An asparagine on a helix of the target, the mitochondrial palmitoyl-protein thioesterase ABHD10, formed hydrogen bonds to the backbone of two loops of the starting nanobody. All structures and binding effects described here were computed, not measured.

Target sequence: MNTLFIKNRKGQKVSVLVEGEDNTAGLAFVMHGLGGWKEQPHIQTFSNTFLENGFTSVRFDTTNTYGESEGNYEEATTTNYYEDLEDVILWTKGQSWYKEPFWLAGHSLGGICTALYAEKHLERIVGLAPISAVVSGNLSATTPKYAVAMNTWEKTGWFEYRSSSDSGRMKRLPWSHMVDRLTYDLLPEAHKLTMPVLLIVGDQDDSTPSEHQKMLFDAIVGPKEMHIIKGAPHTFVDPKHLEEIKTLFDRWIKKYA

Starting nanobody: QVQLVESGGGLVQAGGSLRLSCAASGFTFSLFAIAWYRQAPGKEREWVAAIEGSGSYTKYADSVKGRFTISRDNAKNTVYLQMNSLKPEDTAVYYCYVTVRAAYWGQGTQVTVSA

Structure prediction before any mutation:
Amino acid sequence: MNTLFIKNRKGQKVSVLVEGEDNTAGLAFVMHGLGGWKEQPHIQTFSNTFLENGFTSVRFDTTNTYGESEGNYEEATTTNYYEDLEDVILWTKGQSWYKEPFWLAGHSLGGICTALYAEKHLERIVGLAPISAVVSGNLSATTPKYAVAMNTWEKTGWFEYRSSSDSGRMKRLPWSHMVDRLTYDLLPEAHKLTMPVLLIVGDQDDSTPSEHQKMLFDAIVGPKEMHIIKGAPHTFVDPKHLEEIKTLFDRWIKKYA
Amino acid sequence: QVQLVESGGGLVQAGGSLRLSCAASGFTFSLFAIAWYRQAPGKEREWVAAIEGSGSYTKYADSVKGRFTISRDNAKNTVYLQMNSLKPEDTAVYYCYVTVRAAYWGQGTQVTVSA
Repeated sequence: MNTLFIKNRKGQKVSVLVEGEDNTAGLAFVMHGLGGWKEQPHIQTFSNTFLENGFTSVRFDTTNTYGESEGNYEEATTTNYYEDLEDVILWTKGQSWYKEPFWLAGHSLGGICTALYAEKHLERIVGLAPISAVVSGNLSATTPKYAVAMNTWEKTGWFEYRSSSDSGRMKRLPWSHMVDRLTYDLLPEAHKLTMPVLLIVGDQDDSTPSEHQKMLFDAIVGPKEMHIIKGAPHTFVDPKHLEEIKTLFDRWIKKYA
Repeated sequence: QVQLVESGGGLVQAGGSLRLSCAASGFTFSLFAIAWYRQAPGKEREWVAAIEGSGSYTKYADSVKGRFTISRDNAKNTVYLQMNSLKPEDTAVYYCYVTVRAAYWGQGTQVTVSA
């Protein structure tokens, strides 16, 4: 296990897992979503598929989540997740196994973060896999998960809900989380995604539904594919769904590696 | 029918100021974040600023921080971009943008900053 701690731009500890340091096929970063961690089943599935294809794989816990990094979940924003991604990538540039261009995969909030990075740094990216991605803050506000809560969230300052990724845990997010998210949108600059893009979403996803993924798909001008996993919710835990995702990732990696 | 109409562009000397307006219609304006983008000749479109529905929270590209201010008047369904200390590199067509079940752009307004 090659877990280590680095410091982000705020001096906070960020837990990073590097696997396959001696592998030579390429470098991939795999990013969890809101409230996630680097050992979640779907995050491991993405990472293991890269490893089985001979890649070096980097996973990390963002700050302000439930992993091994510093921070508090109640301080989580799209901005802090994105900045942690940038800081992890910057740290890897100093490592002997660092290689450009590299691959990005991200789930949910990690999907929008990896895609935003690819829009800004398209020359650095071989392939991008935004899985069940947040596409637009405005679109998030219209979903069943958030739409009915918006007035109460703003009025009380808090959104309280049960975790979809850590079943049964009650969580809360400040209104500032939503106002930060509302300023992010992949669609206006999606034409910059000229690298191969793999989109995957469950047909039971009520947080980042297939219609949002279709909007992103239609806006991309490079090589692209989109897959809907029948019966799958927002967060993939069922072994049957994980195996289907692994097959899709493997084929996509082999096609463009 | 979602529509966005920009106005207020023009020719200005370096160091000068302009105020752009984006008049919006066809959606519940106060619910949606609005953004400004710009496209210089021969360049790709780039993000400039965003403002969420209430007007209380704004974000800016690093290149414009401290010089540009985004605001909105929800009673008039209008977003503004106050551009101060203008530079020749701010020369571009400026667009406002919203996602409301689909992506919508205005037709743009030209800003030209002379040396």

That asparagine, Asn138, met CDR1 and CDR3, while CDR2 lay against the target helix bearing Val179, Leu182 and Thr183. Numbering runs sequentially along each chain and follows no antibody scheme. Each step mutated the parent, the best nanobody up to that point.

## Step 1: Ser54

The mutation Ser54 to Asn altered a CDR2 residue that grazed the target's Glu154. The variant was far less likely to bind, by the model. It could not be placed reliably, a result that so faint a contact did not explain.

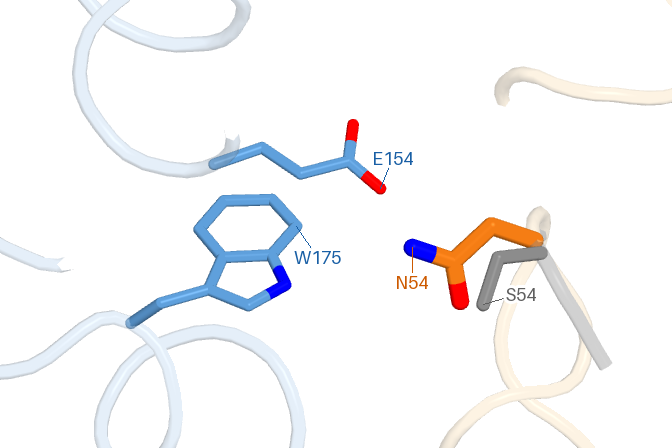
Ser54 to Asn, overlaid on the parent's pose near Glu154 and Trp175, with the old side chain gray, the new one orange and target residues blue. Throughout, dashed lines are the polar contacts of just the one model drawn; the text follows the consensus of the predictions, so the two can differ.

## Step 2: Ala50 and Tyr97

Ala50 to Gly in CDR2 accompanied Tyr97 to Lys in CDR3. The alanine had rested on the target's Thr183, the tyrosine on Asp185 and Pro188. Predicted binding was much worse, and no dependable pose emerged. Either mutation could have removed useful packing.

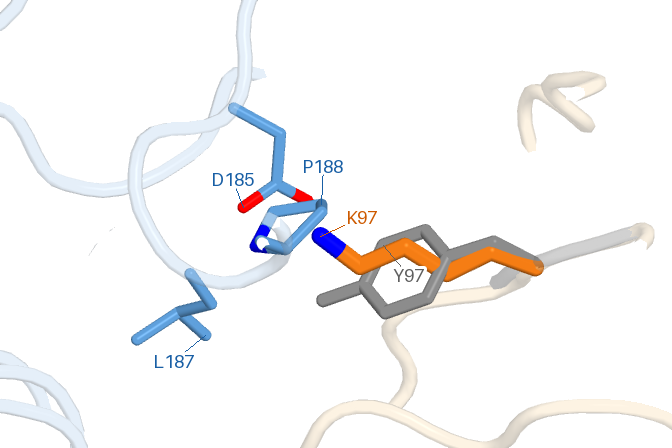
Tyr97 to Lys, overlaid on the parent's pose near target Asp185, Leu187 and Pro188.

## Step 3: Ala33 and Ala102

Ala33 to Leu in CDR1 came with Ala102 to Gly in CDR3. Ala33 had touched the target's Leu182 and hydrogen-bonded through its backbone to Asn138; Ala102 had brushed Met215. The modelled interface improved greatly, and this variant became the parent.

Leu33 kept both contacts and also reached the target's Thr183, while Gly102 remained peripheral. Elsewhere, binder Glu44 gained a salt bridge to Lys192, although binder Glu52 lost its packing and approached the like-charged Glu154. Fuller nonpolar contact with the helix plausibly helped, but neither mutation was tested alone.

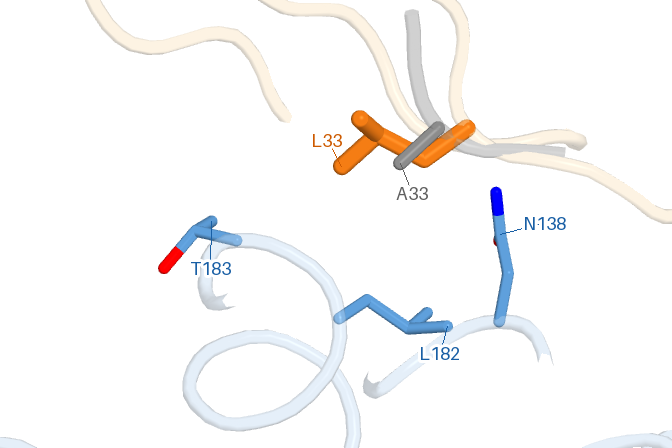
Ala33 to Leu beside target Asn138, Leu182 and Thr183.

## Step 4: Tyr97

Tyr97 to Ile replaced the ring lying against the target's Pro188. The design was predicted to bind much more weakly. Isoleucine still met the proline, but binder Thr99 lost contact with Ser136, suggesting that tyrosine's shape helped seat CDR3.

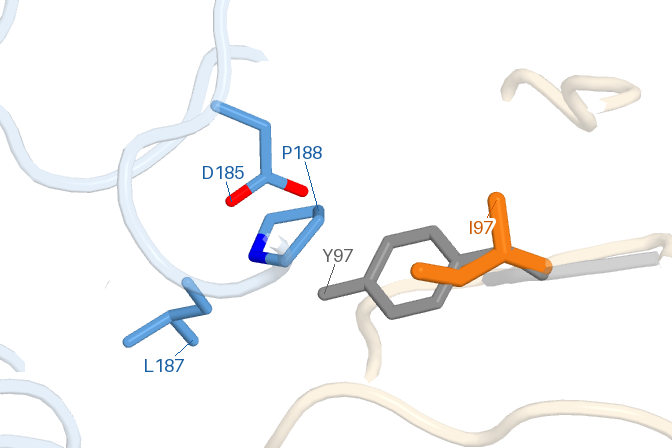
Tyr97 to Ile beside target Asp185, Leu187 and Pro188.

## Step 5: Leu33

Leu33 to Asp put a carboxylate where leucine had covered the target's Leu182 and Thr183. By the model, binding became far less likely. No reliable pose was found, probably because a charge is costly to bury against nonpolar groups.

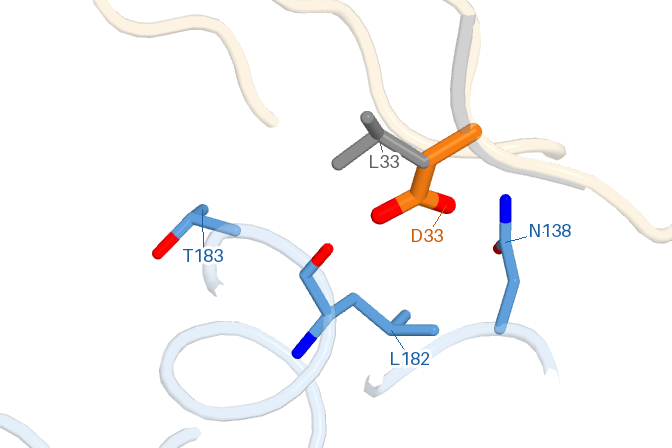
Leu33 to Asp, overlaid on the parent's pose near target Asn138, Leu182 and Thr183.

## Step 6: Thr99

Thr99 to Ser removed a methyl group in CDR3. Threonine had leaned on the target's Ser136 and Leu139 and hydrogen-bonded to Asp185 and, through its backbone, Asn138. The variant was predicted to bind far worse. Its placement was uncertain, but since serine retains a hydroxyl, the methyl's packing seemed to matter.

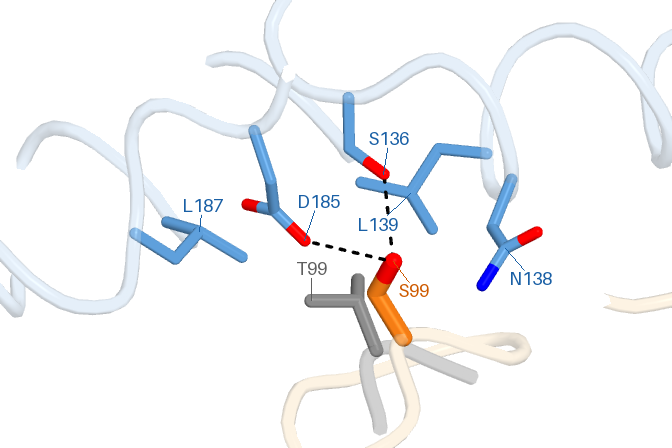
Thr99 to Ser beside target Ser136, Asn138, Leu139 and Asp185.

## Step 7: Thr99 and Ala103

Thr99 to Glu changed the partner of the target's Asp185, and Ala103 to Thr enlarged a CDR3 residue resting on Leu187. Together they made binding much less likely, by the model, and left no trustworthy pose. Repulsion from Asp185 or crowding at Leu187 may have been responsible.

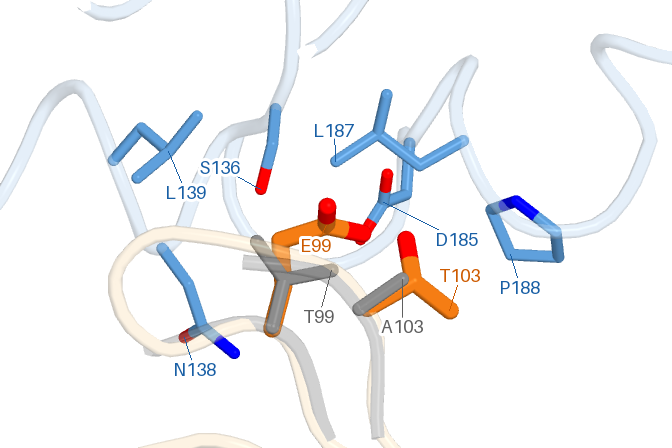
Thr99 to Glu and Ala103 to Thr, overlaid on the parent's pose near target Leu139, Asp185 and Leu187.

## Step 8: Leu33 and Val100

Leu33 to His was paired with Val100 to Ile in CDR3. The leucine had contacted the target's Leu182 and Thr183, whereas the valine had scarcely reached Leu139. Predicted binding worsened sharply, with no convincing pose. A rigid, polar ring may have fitted the helix poorly, though the two effects could not be separated.

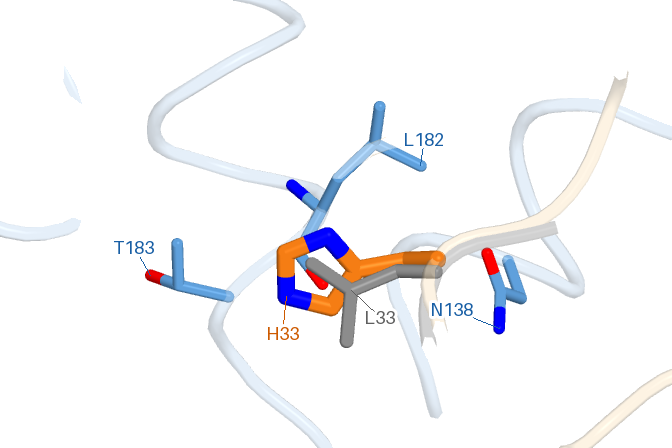
Leu33 to His beside target Asn138, Leu182 and Thr183.

## Step 9: Ser56

Ser56 to Arg lengthened a CDR2 side chain that just reached the target's Glu154. The design was predicted to bind more tightly and became the parent. Arginine also made only glancing contact, while neighboring Tyr57 gained packing against the target's Trp175. A positive charge plausibly eased the repulsion between binder Glu52 and target Glu154.

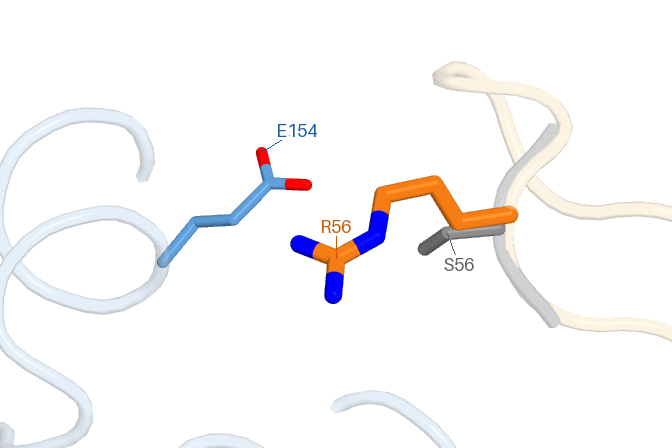
Ser56 to Arg beside target Glu154.

## Step 10: Leu33 and Arg101

Leu33 to Thr altered the contact with the target's Leu182 and Thr183, and Arg101 to Leu replaced a CDR3 residue skimming Met215. The modelled interface deteriorated. Thr33 added a hydrogen bond to the backbone of Leu182 but lost Thr183, while Leu101 settled against Met215. The lost packing may have outweighed both gains.

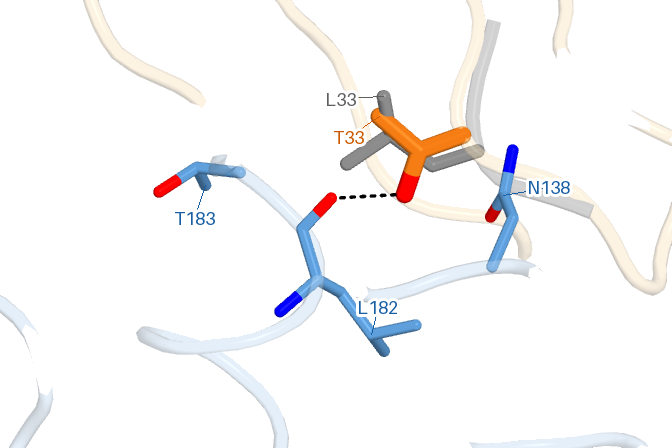
Leu33 to Thr beside target Asn138, Leu182 and Thr183.

## Step 11: Tyr97

Tyr97 to Trp enlarged the ring on the target's Pro188. Much weaker binding was predicted. Tryptophan touched both Pro188 and Asp185, so the contacts offered no explanation; perhaps the site suited tyrosine's particular size or its hydroxyl.

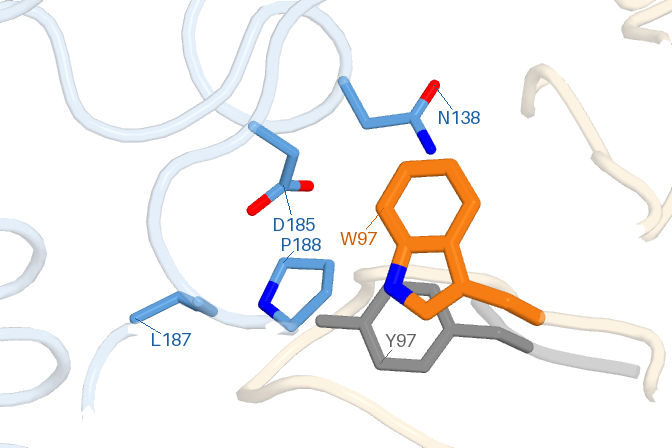
Tyr97 to Trp beside target Asp185, Leu187 and Pro188.

## Step 12: Leu33

Leu33 to Thr was now made alone, at the contact with the target's Leu182 and Thr183. The modelled interface deteriorated severely. Threonine again traded packing on Thr183 for a hydrogen bond to the Leu182 backbone, apparently a poor exchange. The milder loss in step 10, from the same parent, suggested that replacing Arg101 had partly compensated.

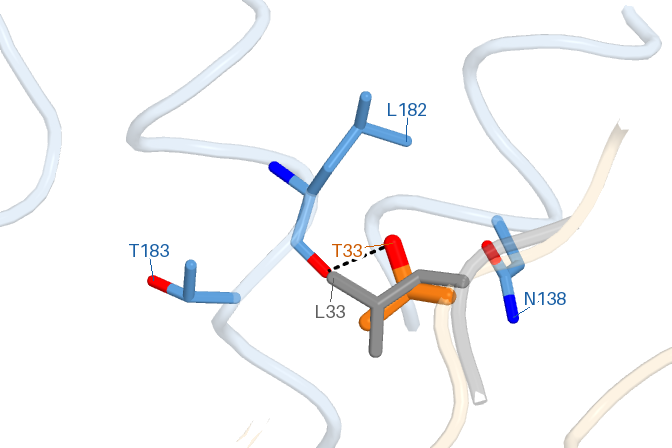
Leu33 to Thr with target Asn138, Leu182 and Thr183.

## Step 13: Arg101

Arg101 to Asp reversed a charge at the fringe of the target's Met215. This variant was predicted to bind better and was carried forward as the parent. Aspartate made equally little contact, leaving the gain unexplained. Since leucine also seemed helpful here, losing arginine's bulk or charge may have mattered most.

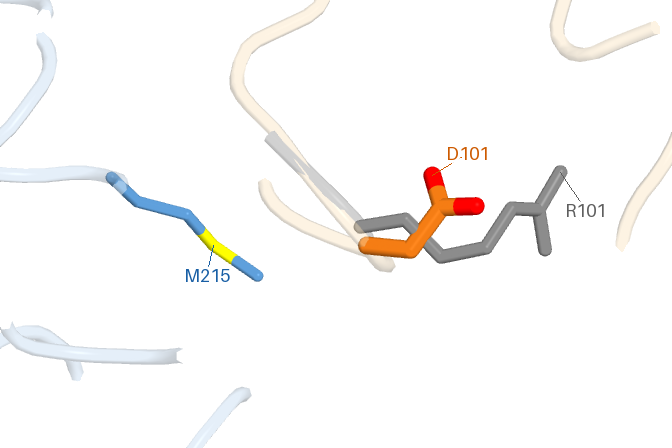
Arg101 to Asp beside target Met215.

## Step 14: Phe32

Phe32 to Asp replaced a CDR1 ring lying across the target's Asn138 and Thr142. The design was predicted to bind far more weakly. Aspartate hardly reached Asn138 and lost Thr142, so a short, charged group was presumably no substitute for the broad aromatic face.

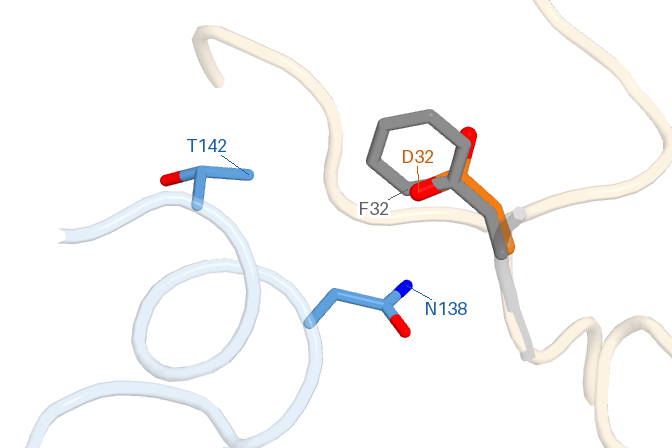
Phe32 to Asp beside target Asn138 and Thr142.

## Step 15: Thr99

Thr99 to Ser was repeated in the current parent, where threonine still touched the target's Ser136 and Leu139 and bonded to Asn138 and Asp185. Predicted binding was worse. Serine hydrogen-bonded to Ser136, Asn138 and Asp185, and binder Tyr97 gained a bond to Asp185. These polar contacts apparently could not replace the packing against Ser136 and Leu139.

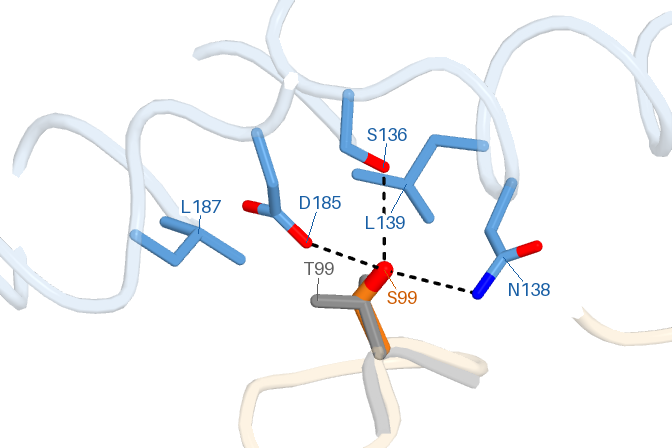
Thr99 to Ser with target Ser136, Asn138, Leu139 and Asp185.

## Step 16: Leu33

Leu33 to Ser shortened the side chain covering the target's Leu182 and Thr183. The modelled interface deteriorated greatly. Serine bonded to the Leu182 backbone but packed against neither residue, and CDR3 lost contacts with Ser136 and Leu187. Nonpolar coverage again seemed worth more than a hydrogen bond.

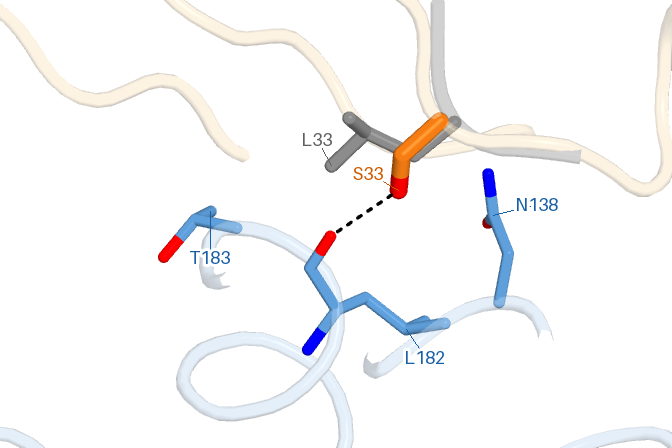
Leu33 to Ser beside target Asn138, Leu182 and Thr183.

## What the target favored

The best design came from step 13 and combined Ala33 to Leu, Ser56 to Arg, Arg101 to Asp and Ala102 to Gly. Its interface was confidently modelled, and it was predicted to bind far better than the starting nanobody.

Final sequence: QVQLVESGGGLVQAGGSLRLSCAASGFTFSLFLIAWYRQAPGKEREWVAAIEGSGRYTKYADSVKGRFTISRDNAKNTVYLQMNSLKPEDTAVYYCYVTVDGAYWGQGTQVTVSA

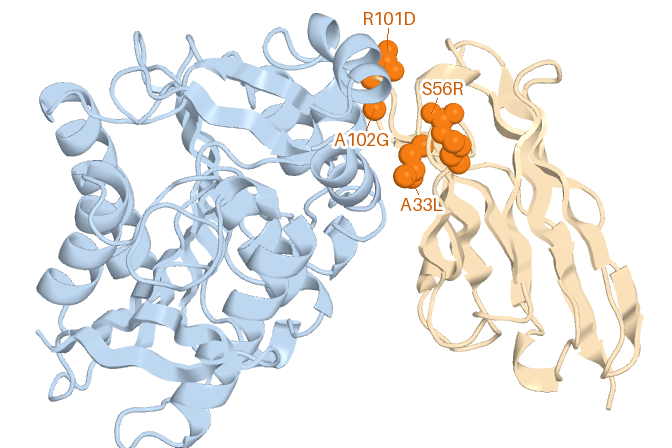
The final complex, with the target pale blue, the binder pale orange and the mutated side chains as orange spheres.

The predictions favored close packing around the backbone hydrogen bonds from binder positions 33 and 99 to the target's Asn138. Position 33 preferred aliphatic leucine against Leu182 and Thr183. Position 99 preferred threonine, which offered both a hydroxyl to Asp185 and packing to Leu139. Aromatic rings completed the core, with binder Phe32 on Asn138 and Thr142, and binder Tyr97 joining framework Tyr37 and Trp105 around Pro188.

At the rim, the model favored arginine at position 56, which formed a salt bridge with the target's Glu154 in the final complex, and aspartate over arginine at 101. It disfavored polar or charged residues at 33, aspartate at 32, serine at 99, and both smaller and larger substitutes for Tyr97. Extra hydrogen bonds did not repay lost packing in predicted binding.